# Fitting a helical minibinder to an HxlR family regulator

How does a small protein cover a surface that is part grease and part charge? On this bacterial HxlR family transcriptional regulator, hydrophobic helix faces lie beside an arginine-rich stretch, so a binder must bury nonpolar side chains without stranding polar groups.

The target, possibly one domain of the protein: MAPHGKAPKKAKKTAPKAVRKSAPRPGRPVRGSATGRPVMALIDLIGRRWVLRILWELRSGPLTFRALQEACGGISPSVLNARLADLKETGLLEHEEAEGYRMTQLGRELTEQLAPLTGWAERWARQLEKSGKA

The starting binder, 82 residues long: ESRLARLLRSLARFLRRFRRSEHVSPENKEVLERLADILEEHAEDVEREGSEGEEDAFLFMLFSLKMAIEIAREAEEAAASQ

Predicted complex (target, then binder):
């Protein structure tokens, strides 16, 4: 079956190289100096569906898996589990048996940078709709 | 069409135009293009799924705006250094 383009059984689901296992670290992009490979990895992570929503729901403190699933509505358990694993691996969340999932300091810093933009973004979006047409 | 989906697509178009600006570094051009691609993906999700996708898409839009503002400031500083 699978020629050279696809390995059917031994696909890259195992981590063939340790280098690829180092998930993007969120701290480097927020430093704002030169953009680089870490910022692209951050963009790819937080651009995946549900990732930012999960972080946002954790703003007020830790939540259990079930509480997150309810807060996120519509997310399947398997997708939520995969997103939480990615977020733990990249250092944006941590898990505590008694309280569930919480943001790390880096996760809180990211979400805090977004909060002040909500009112401004509504004004800017209104301008974009007008300027983009005229 | 969802209001949020229109906003996401409008921002994606703006980022692609801004990407062409003279003082935006090559690395930042790559960032702007990736953000625009993802914004369009979220717009499709919002149209397909309605309210389920809106909060995630809105948050990514805010992130994209923050990145674009920072890139614009860098481009202005680079231009002023000329």

Every structure and binding outcome here comes from computation, with no measurement behind it. Substitutions are always in the binder, and each design is compared with the baseline, the best design so far.

## 1. Two acidic residues

What follows from p.Glu27Asp + p.Asp56Gln? Glu27 in helix 2 grazes target Arg37, while Asp56 in helix 3 hydrogen-bonds to the backbone of target Trp50 and Arg53.

Predicted binding is improved, and this becomes the baseline. Asp27 makes a backbone hydrogen bond with target Arg37, and Gln56 bonds along the target backbone at Ile46, Arg48 and Trp50 through Arg53. Its longer amide, both donor and acceptor, probably suits this stretch, though either substitution may contribute.

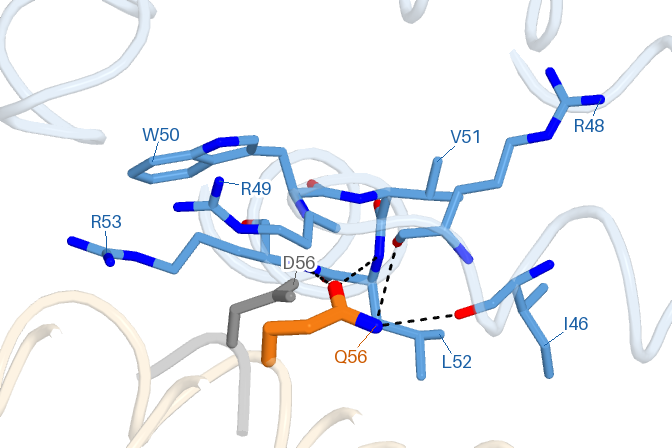
Here p.Asp56Gln is shown beside target Ile46 and Arg48 through Arg53, with the old side chain gray, the new orange and target residues blue. Dashes in these pictures mark polar contacts in a single prediction; only those that persist from model to model count as bonds in the text.

## 2. Helix 2

How does p.Val31Ala + p.Leu35Val + p.Arg48Leu fare? Val31 and Leu35 rest on target Ile43, Val31 also on Met40; binder Arg48 has no stable partner.

Predicted affinity decreases. Val35 still meets target Ile43, but Ala31 only brushes the patch, suggesting thinner hydrophobic cover.

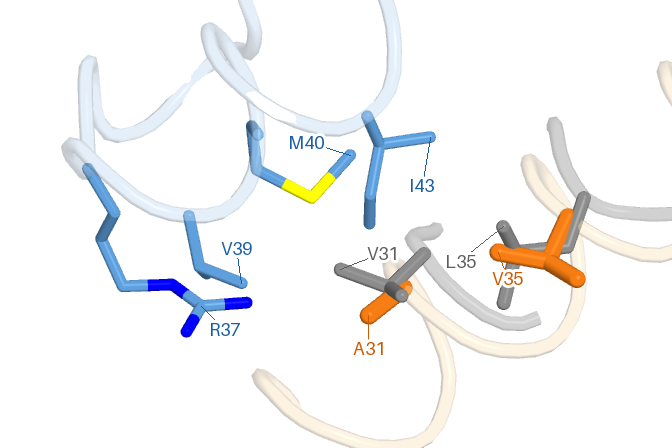
The substitutions p.Val31Ala + p.Leu35Val are shown with target Met40 and Ile43.

## 3. Positions 13 and 56

What about p.Arg13Ile + p.Gln56Val? Arg13 in helix 1 makes no lasting target contact, whereas Gln56 bonds to the target backbone.

The predicted loss is large, and no reliable complex emerges. Valine's side chain cannot hydrogen-bond, a plausible cause that cannot be checked without a trustworthy structure.

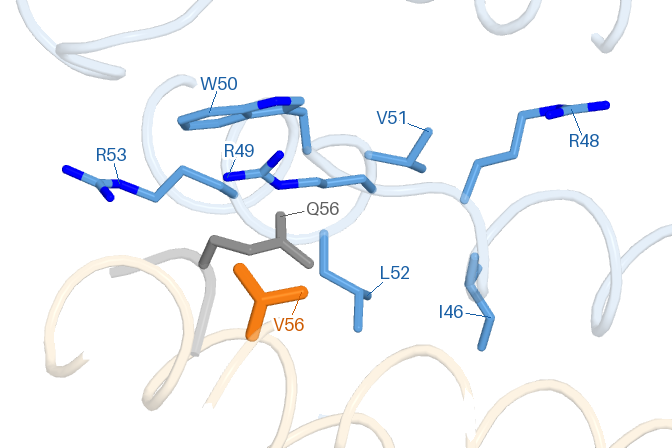
This view shows p.Gln56Val with target Ile46 and Arg48 through Arg53.

## 4. Neighbours on helix 3

What does p.Gln56Arg + p.Phe60Ile do? One helical turn from the backbone-binding Gln56, Phe60 lies against target Ile46, Gly47 and Leu52.

Predicted affinity falls sharply, and the binder's placement is uncertain. Arginine may be too bulky and positive for this basic stretch, and isoleucine may not replace the ring.

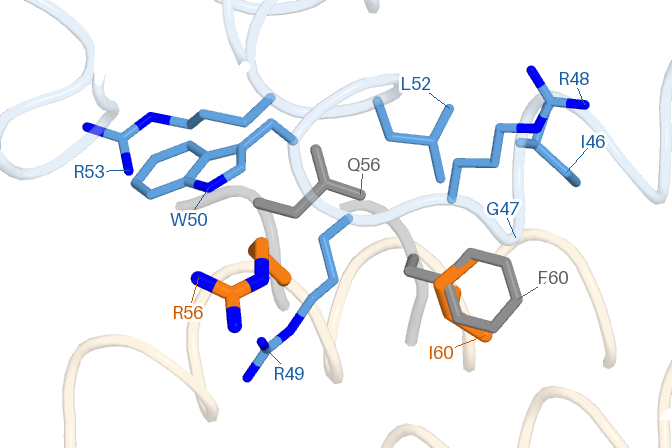
The pair p.Gln56Arg + p.Phe60Ile appears with target Ile46 through Trp50, Leu52 and Arg53.

## 5. An isomer and a hydroxyl

Where does p.Leu35Ile + p.Phe58Ser lead? Leu35 touches target Ile43, and Phe58 in helix 3 touches target Ala121.

Predicted binding is reduced. Ile35 keeps its partner, but Ser58 has none, and binder Glu52 leaves target Trp50. Losing the aromatic ring is the likelier cost.

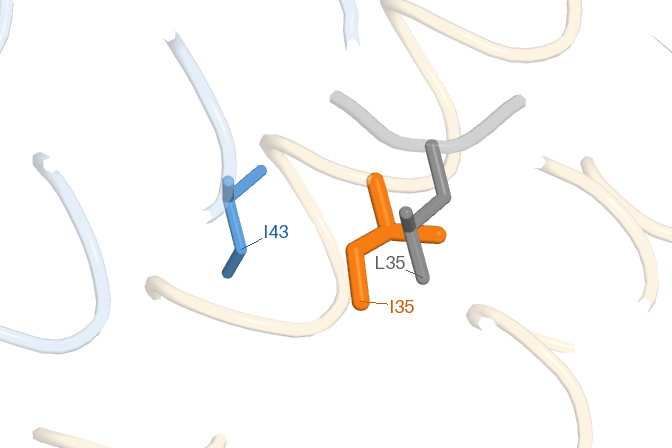
Here p.Leu35Ile is drawn against target Ile43.

## 6. Around target Arg49 and Trp50

What happens with p.Asp45Pro + p.Glu52Asp? Asp45 in helix 2 forms a salt bridge with target Arg49, and Glu52 in helix 3 leans on target Trp50.

The result is a predicted loss. The bridge disappears and the shorter Asp52 scarcely reaches the tryptophan. Proline may also distort helix 2.

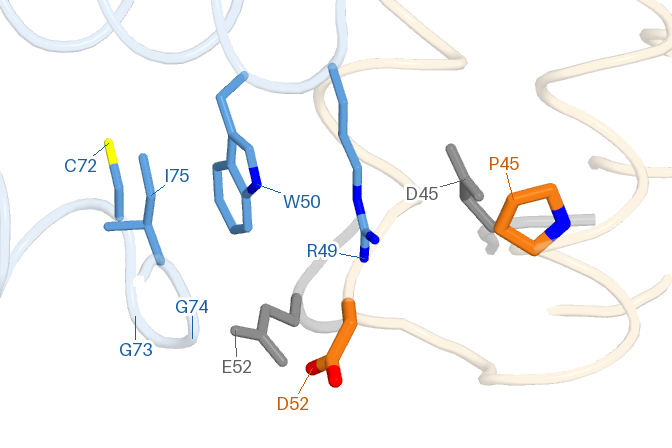
The view shows p.Asp45Pro + p.Glu52Asp with target Arg49, Trp50 and Cys72 through Ile75.

## 7. A charge and a ring

How does the interface take p.Arg34Asn + p.Phe63Ile? Arg34 in helix 2 pairs with target Asp44 and touches Met40; Phe63 in helix 3 covers target Leu42, Ile43 and Ile46.

Predicted affinity drops steeply. Asn34 trades the salt bridge for a hydrogen bond to target Arg31's backbone. Ile63 keeps target Ile46 but shifts toward Leu52 and Leu114, while the binder loses contacts with target Trp124. The new contacts apparently cannot compensate.

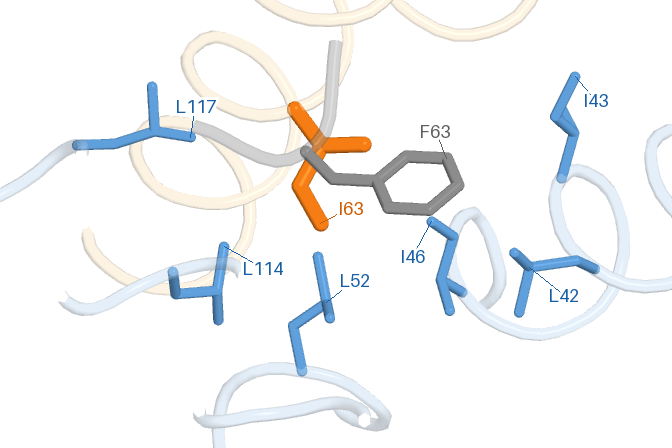
Here p.Phe63Ile appears among target Leu42, Ile43, Ile46, Leu52 and Leu114.

## 8. Two glutamates

What comes of p.Ser10Glu + p.Gln56Glu? Ser10 in helix 1 has no regular target partner; Gln56 holds the target backbone.

Predicted binding is greatly reduced. Glu56 gains a salt bridge to target Arg49, but its backbone bonding shrinks to Trp50 alone. Glutamate resembles glutamine in shape yet lacks its side-chain donor, which probably matters here.

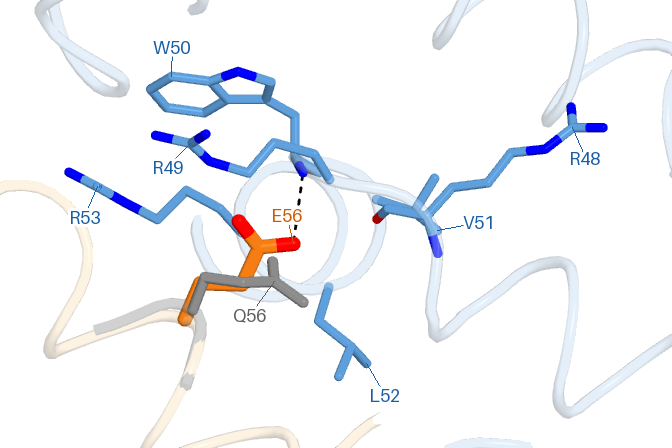
With the old binder laid onto the new pose, p.Gln56Glu is shown beside target Arg48 through Arg53.

## 9. Positions 7 and 49

What is the effect of p.Leu7Val + p.Glu49Gly? Leu7 in helix 1 meets target Trp124, Ala125 and Leu128, and Glu49 in helix 2 pairs with target Arg49.

Predicted binding is essentially unchanged, so the baseline stays. Val7 retains only target Ala125 and the salt bridge goes. These contacts may be dispensable, or offset by new packing of binder Ile38 and Lys66.

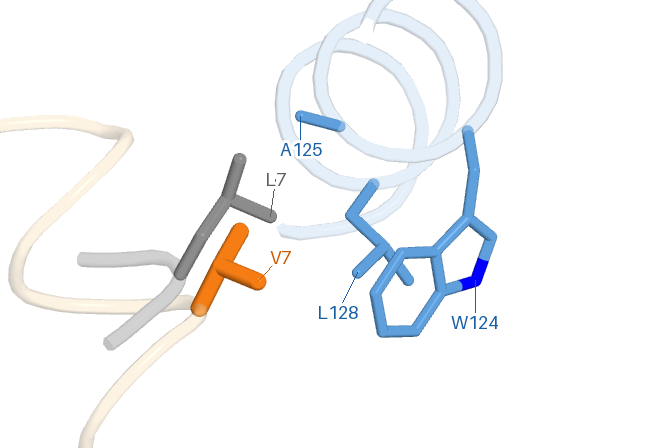
This close-up shows p.Leu7Val with target Trp124, Ala125 and Leu128.

## 10. One substitution per helix

How about p.Arg3Leu + p.Val31Gln + p.Glu55Tyr? Arg3 pairs with target Glu129, Val31 covers target Met40 and Ile43, and Glu55 pairs with target Arg53.

A large predicted loss follows. Tyr55 hydrogen-bonds to target Trp56, but both salt bridges vanish, as does binder Asp27's hydrogen bond. Gln31 also puts a polar amide on a nonpolar patch, possibly adding to the cost.

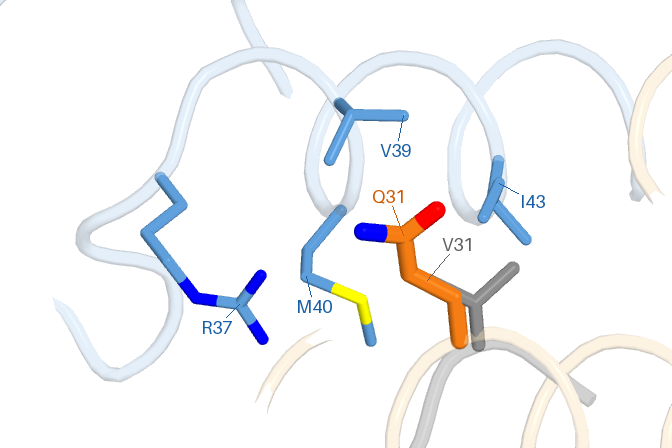
Here p.Val31Gln is shown with target Val39, Met40 and Ile43.

## 11. Positions 27, 56 and 58

What results from p.Asp27Asn + p.Gln56Val + p.Phe58Ser? The original residues contact target Arg37, the backbone around Trp50, and Ala121, respectively.

The combination is expected to reduce affinity severely, and no dependable pose is found. Val56 is shared with design 3, strengthening the suspicion against it, although Ser58 also appeared in a predicted loss.

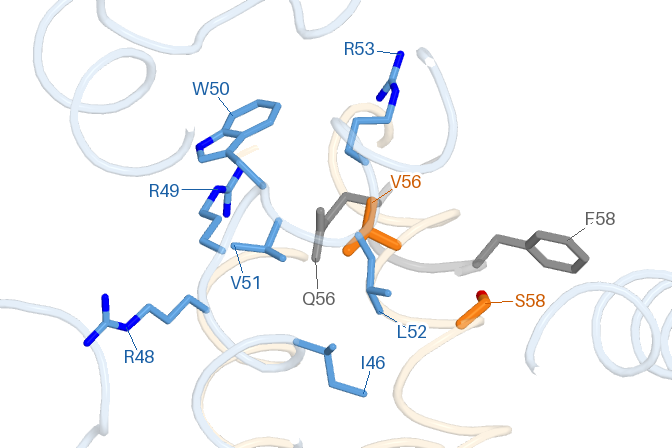
The pair p.Gln56Val + p.Phe58Ser is shown with target Ile46 and Arg48 through Arg53.

## 12. Along helix 3

Does p.Gly53Met + p.Ile69Arg matter? Neither Gly53 nor Ile69 has a consistent target contact.

Predicted affinity increases, making this the baseline. Met53 lies against target Arg49 and Trp50, while Arg69 just grazes target Leu117. Methionine plausibly adds buried surface and steadies the helix, but its share is not isolated.

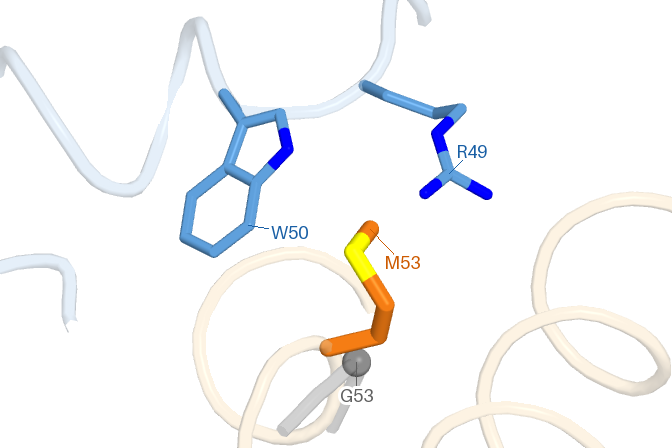
Here p.Gly53Met is drawn with target Arg49 and Trp50.

## 13. The phenylalanine pair

What does p.Phe60Glu + p.Phe63Met bring? Together these rings span target Leu42, Ile43, Ile46, Gly47 and Leu52.

Predicted affinity falls a long way. Glu60 hardly engages, and Met63 reaches only target Ile46 and Leu114. A carboxylate probably suits this nonpolar surface poorly, and methionine lacks the ring's breadth.

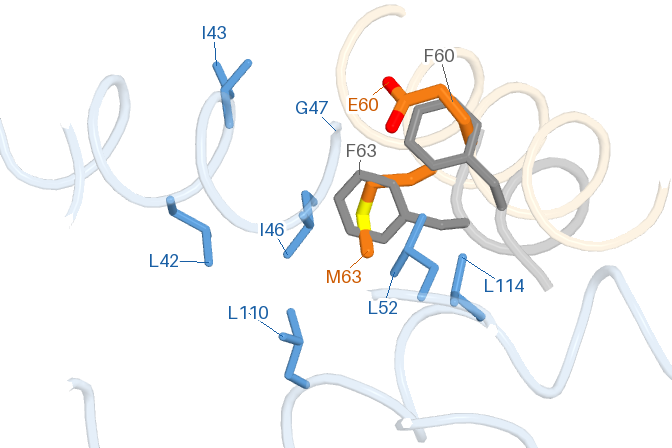
The substitutions p.Phe60Glu + p.Phe63Met appear with target Leu42, Ile43, Ile46, Leu52 and Leu114.

## 14. Two new rings

How does p.Arg34His + p.Leu59Phe compare? Arg34 bridges to target Asp44, and Leu59 in helix 3 sits against target Leu52 and Trp56.

Predicted binding is reduced. Phe59 keeps the same partners, while His34, like asparagine earlier, bonds to target Arg31's backbone and gives up Asp44. That lost charge pair is a likely cause.

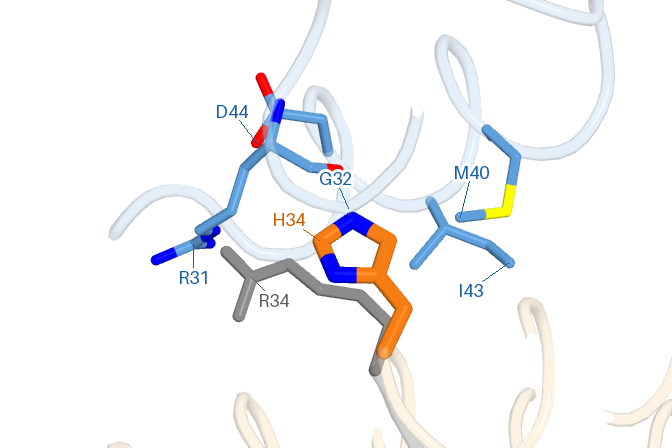
This view shows p.Arg34His with target Arg31, Met40, Ile43 and Asp44.

## 15. Positions 49 and 63

And p.Glu49Phe + p.Phe63Gly? Glu49 pairs with target Arg49; Phe63 covers target Leu42, Ile43 and Ile46.

Predicted affinity decreases heavily. Phe49 finds no lasting partner, and Gly63 merely skims target Leu114. Since design 9 tolerates losing the salt bridge, the missing ring is the stronger suspect.

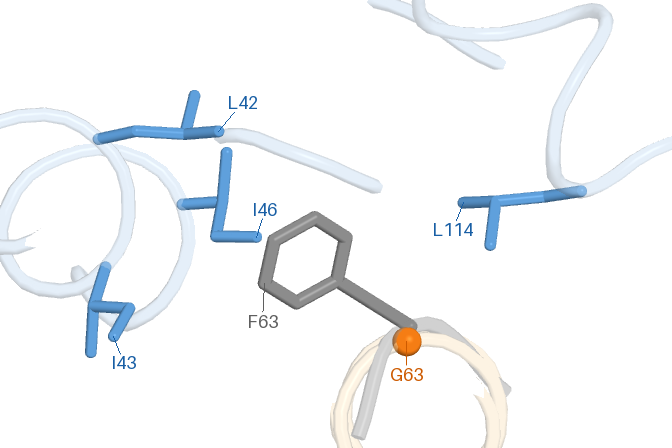
Here p.Phe63Gly is shown with target Leu42, Ile43, Ile46 and Leu114.

## 16. Positions 56 and 65

What should we expect from p.Gln56Asp + p.Leu65Ile? Gln56 bonds to the target backbone, while Leu65 in helix 3 lightly touches target Trp124.

It is a predicted loss, even though Ile65 packs against target Trp120 and Trp124. Asp56 bonds only to the backbone of target Trp50 and Arg53, supporting a role for glutamine in design 1.

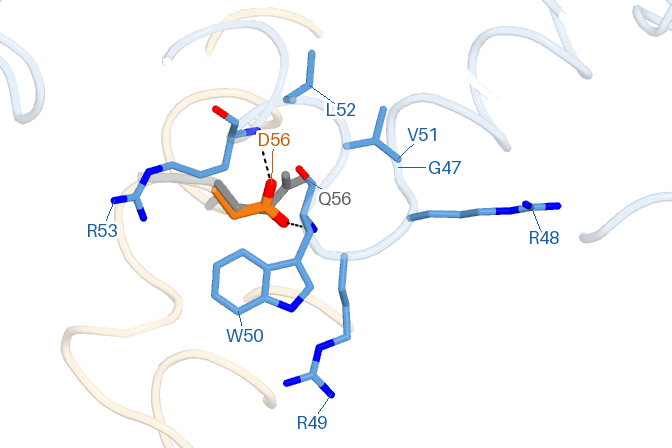
The close-up shows p.Gln56Asp with target Gly47 through Arg53.

## 17. A loop and helix 3

What happens with p.Glu22Lys + p.Glu55Thr + p.Leu62Asn? Glu22, in a loop, has no steady target partner. Glu55 now touches target Arg53 and hydrogen-bonds to Trp56, and Leu62 rests on target Leu117.

Predicted affinity rises, and the baseline takes these substitutions. Lys22 stays out of contact, Thr55 keeps target Arg53, and Asn62 only brushes target Leu117 and its neighbours. The contacts do not explain the gain.

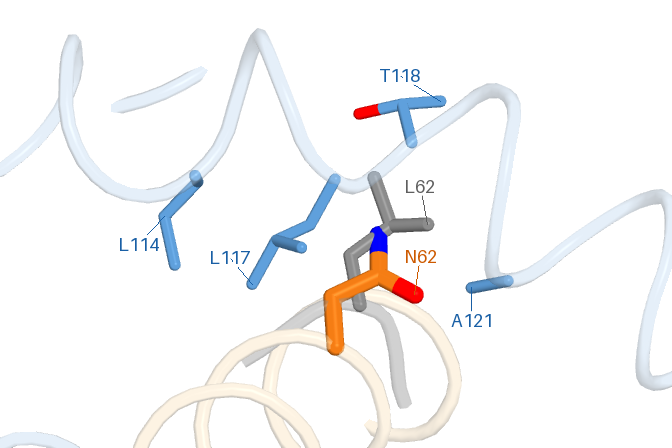
Here p.Leu62Asn is drawn with target Leu114, Leu117, Thr118 and Ala121.

## What this target wants

Design 17, which also carries the substitutions of designs 1 and 12, is the best overall, with a confidently modelled interface and a large predicted gain over the start.

Its sequence: ESRLARLLRSLARFLRRFRRSKHVSPDNKEVLERLADILEEHAEDVEREGSEMETQAFLFMNFSLKMAREIAREAEEAAASQ

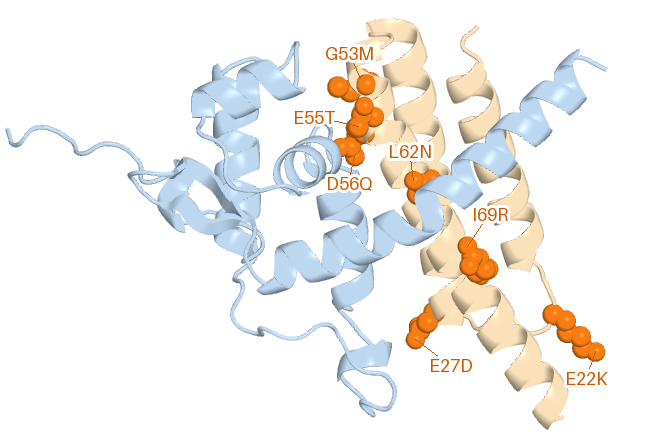
The final complex has the target pale blue, the binder pale orange and side chains differing from the start as orange spheres.

Because substitutions always come in groups, each preference is an inference. The predictions favor a neutral amide, binder Gln56, against the target backbone from Ile46 to Arg53, and broad aromatic rings, binder Phe60 and Phe63, over target Leu42, Ile43, Ile46 and Leu52. Around these, they favor hydrophobic packing from binder Val31, Leu35 and Met53, binder Arg34 opposite target Asp44, and binder Asp27 beside target Arg37. Binder positions 7 and 49 look more forgiving, and position 62 accepts a polar residue.

They disfavor charged or purely nonpolar side chains at binder position 56, smaller or charged replacements for the phenylalanines, and proline in place of the salt-bridging Asp45.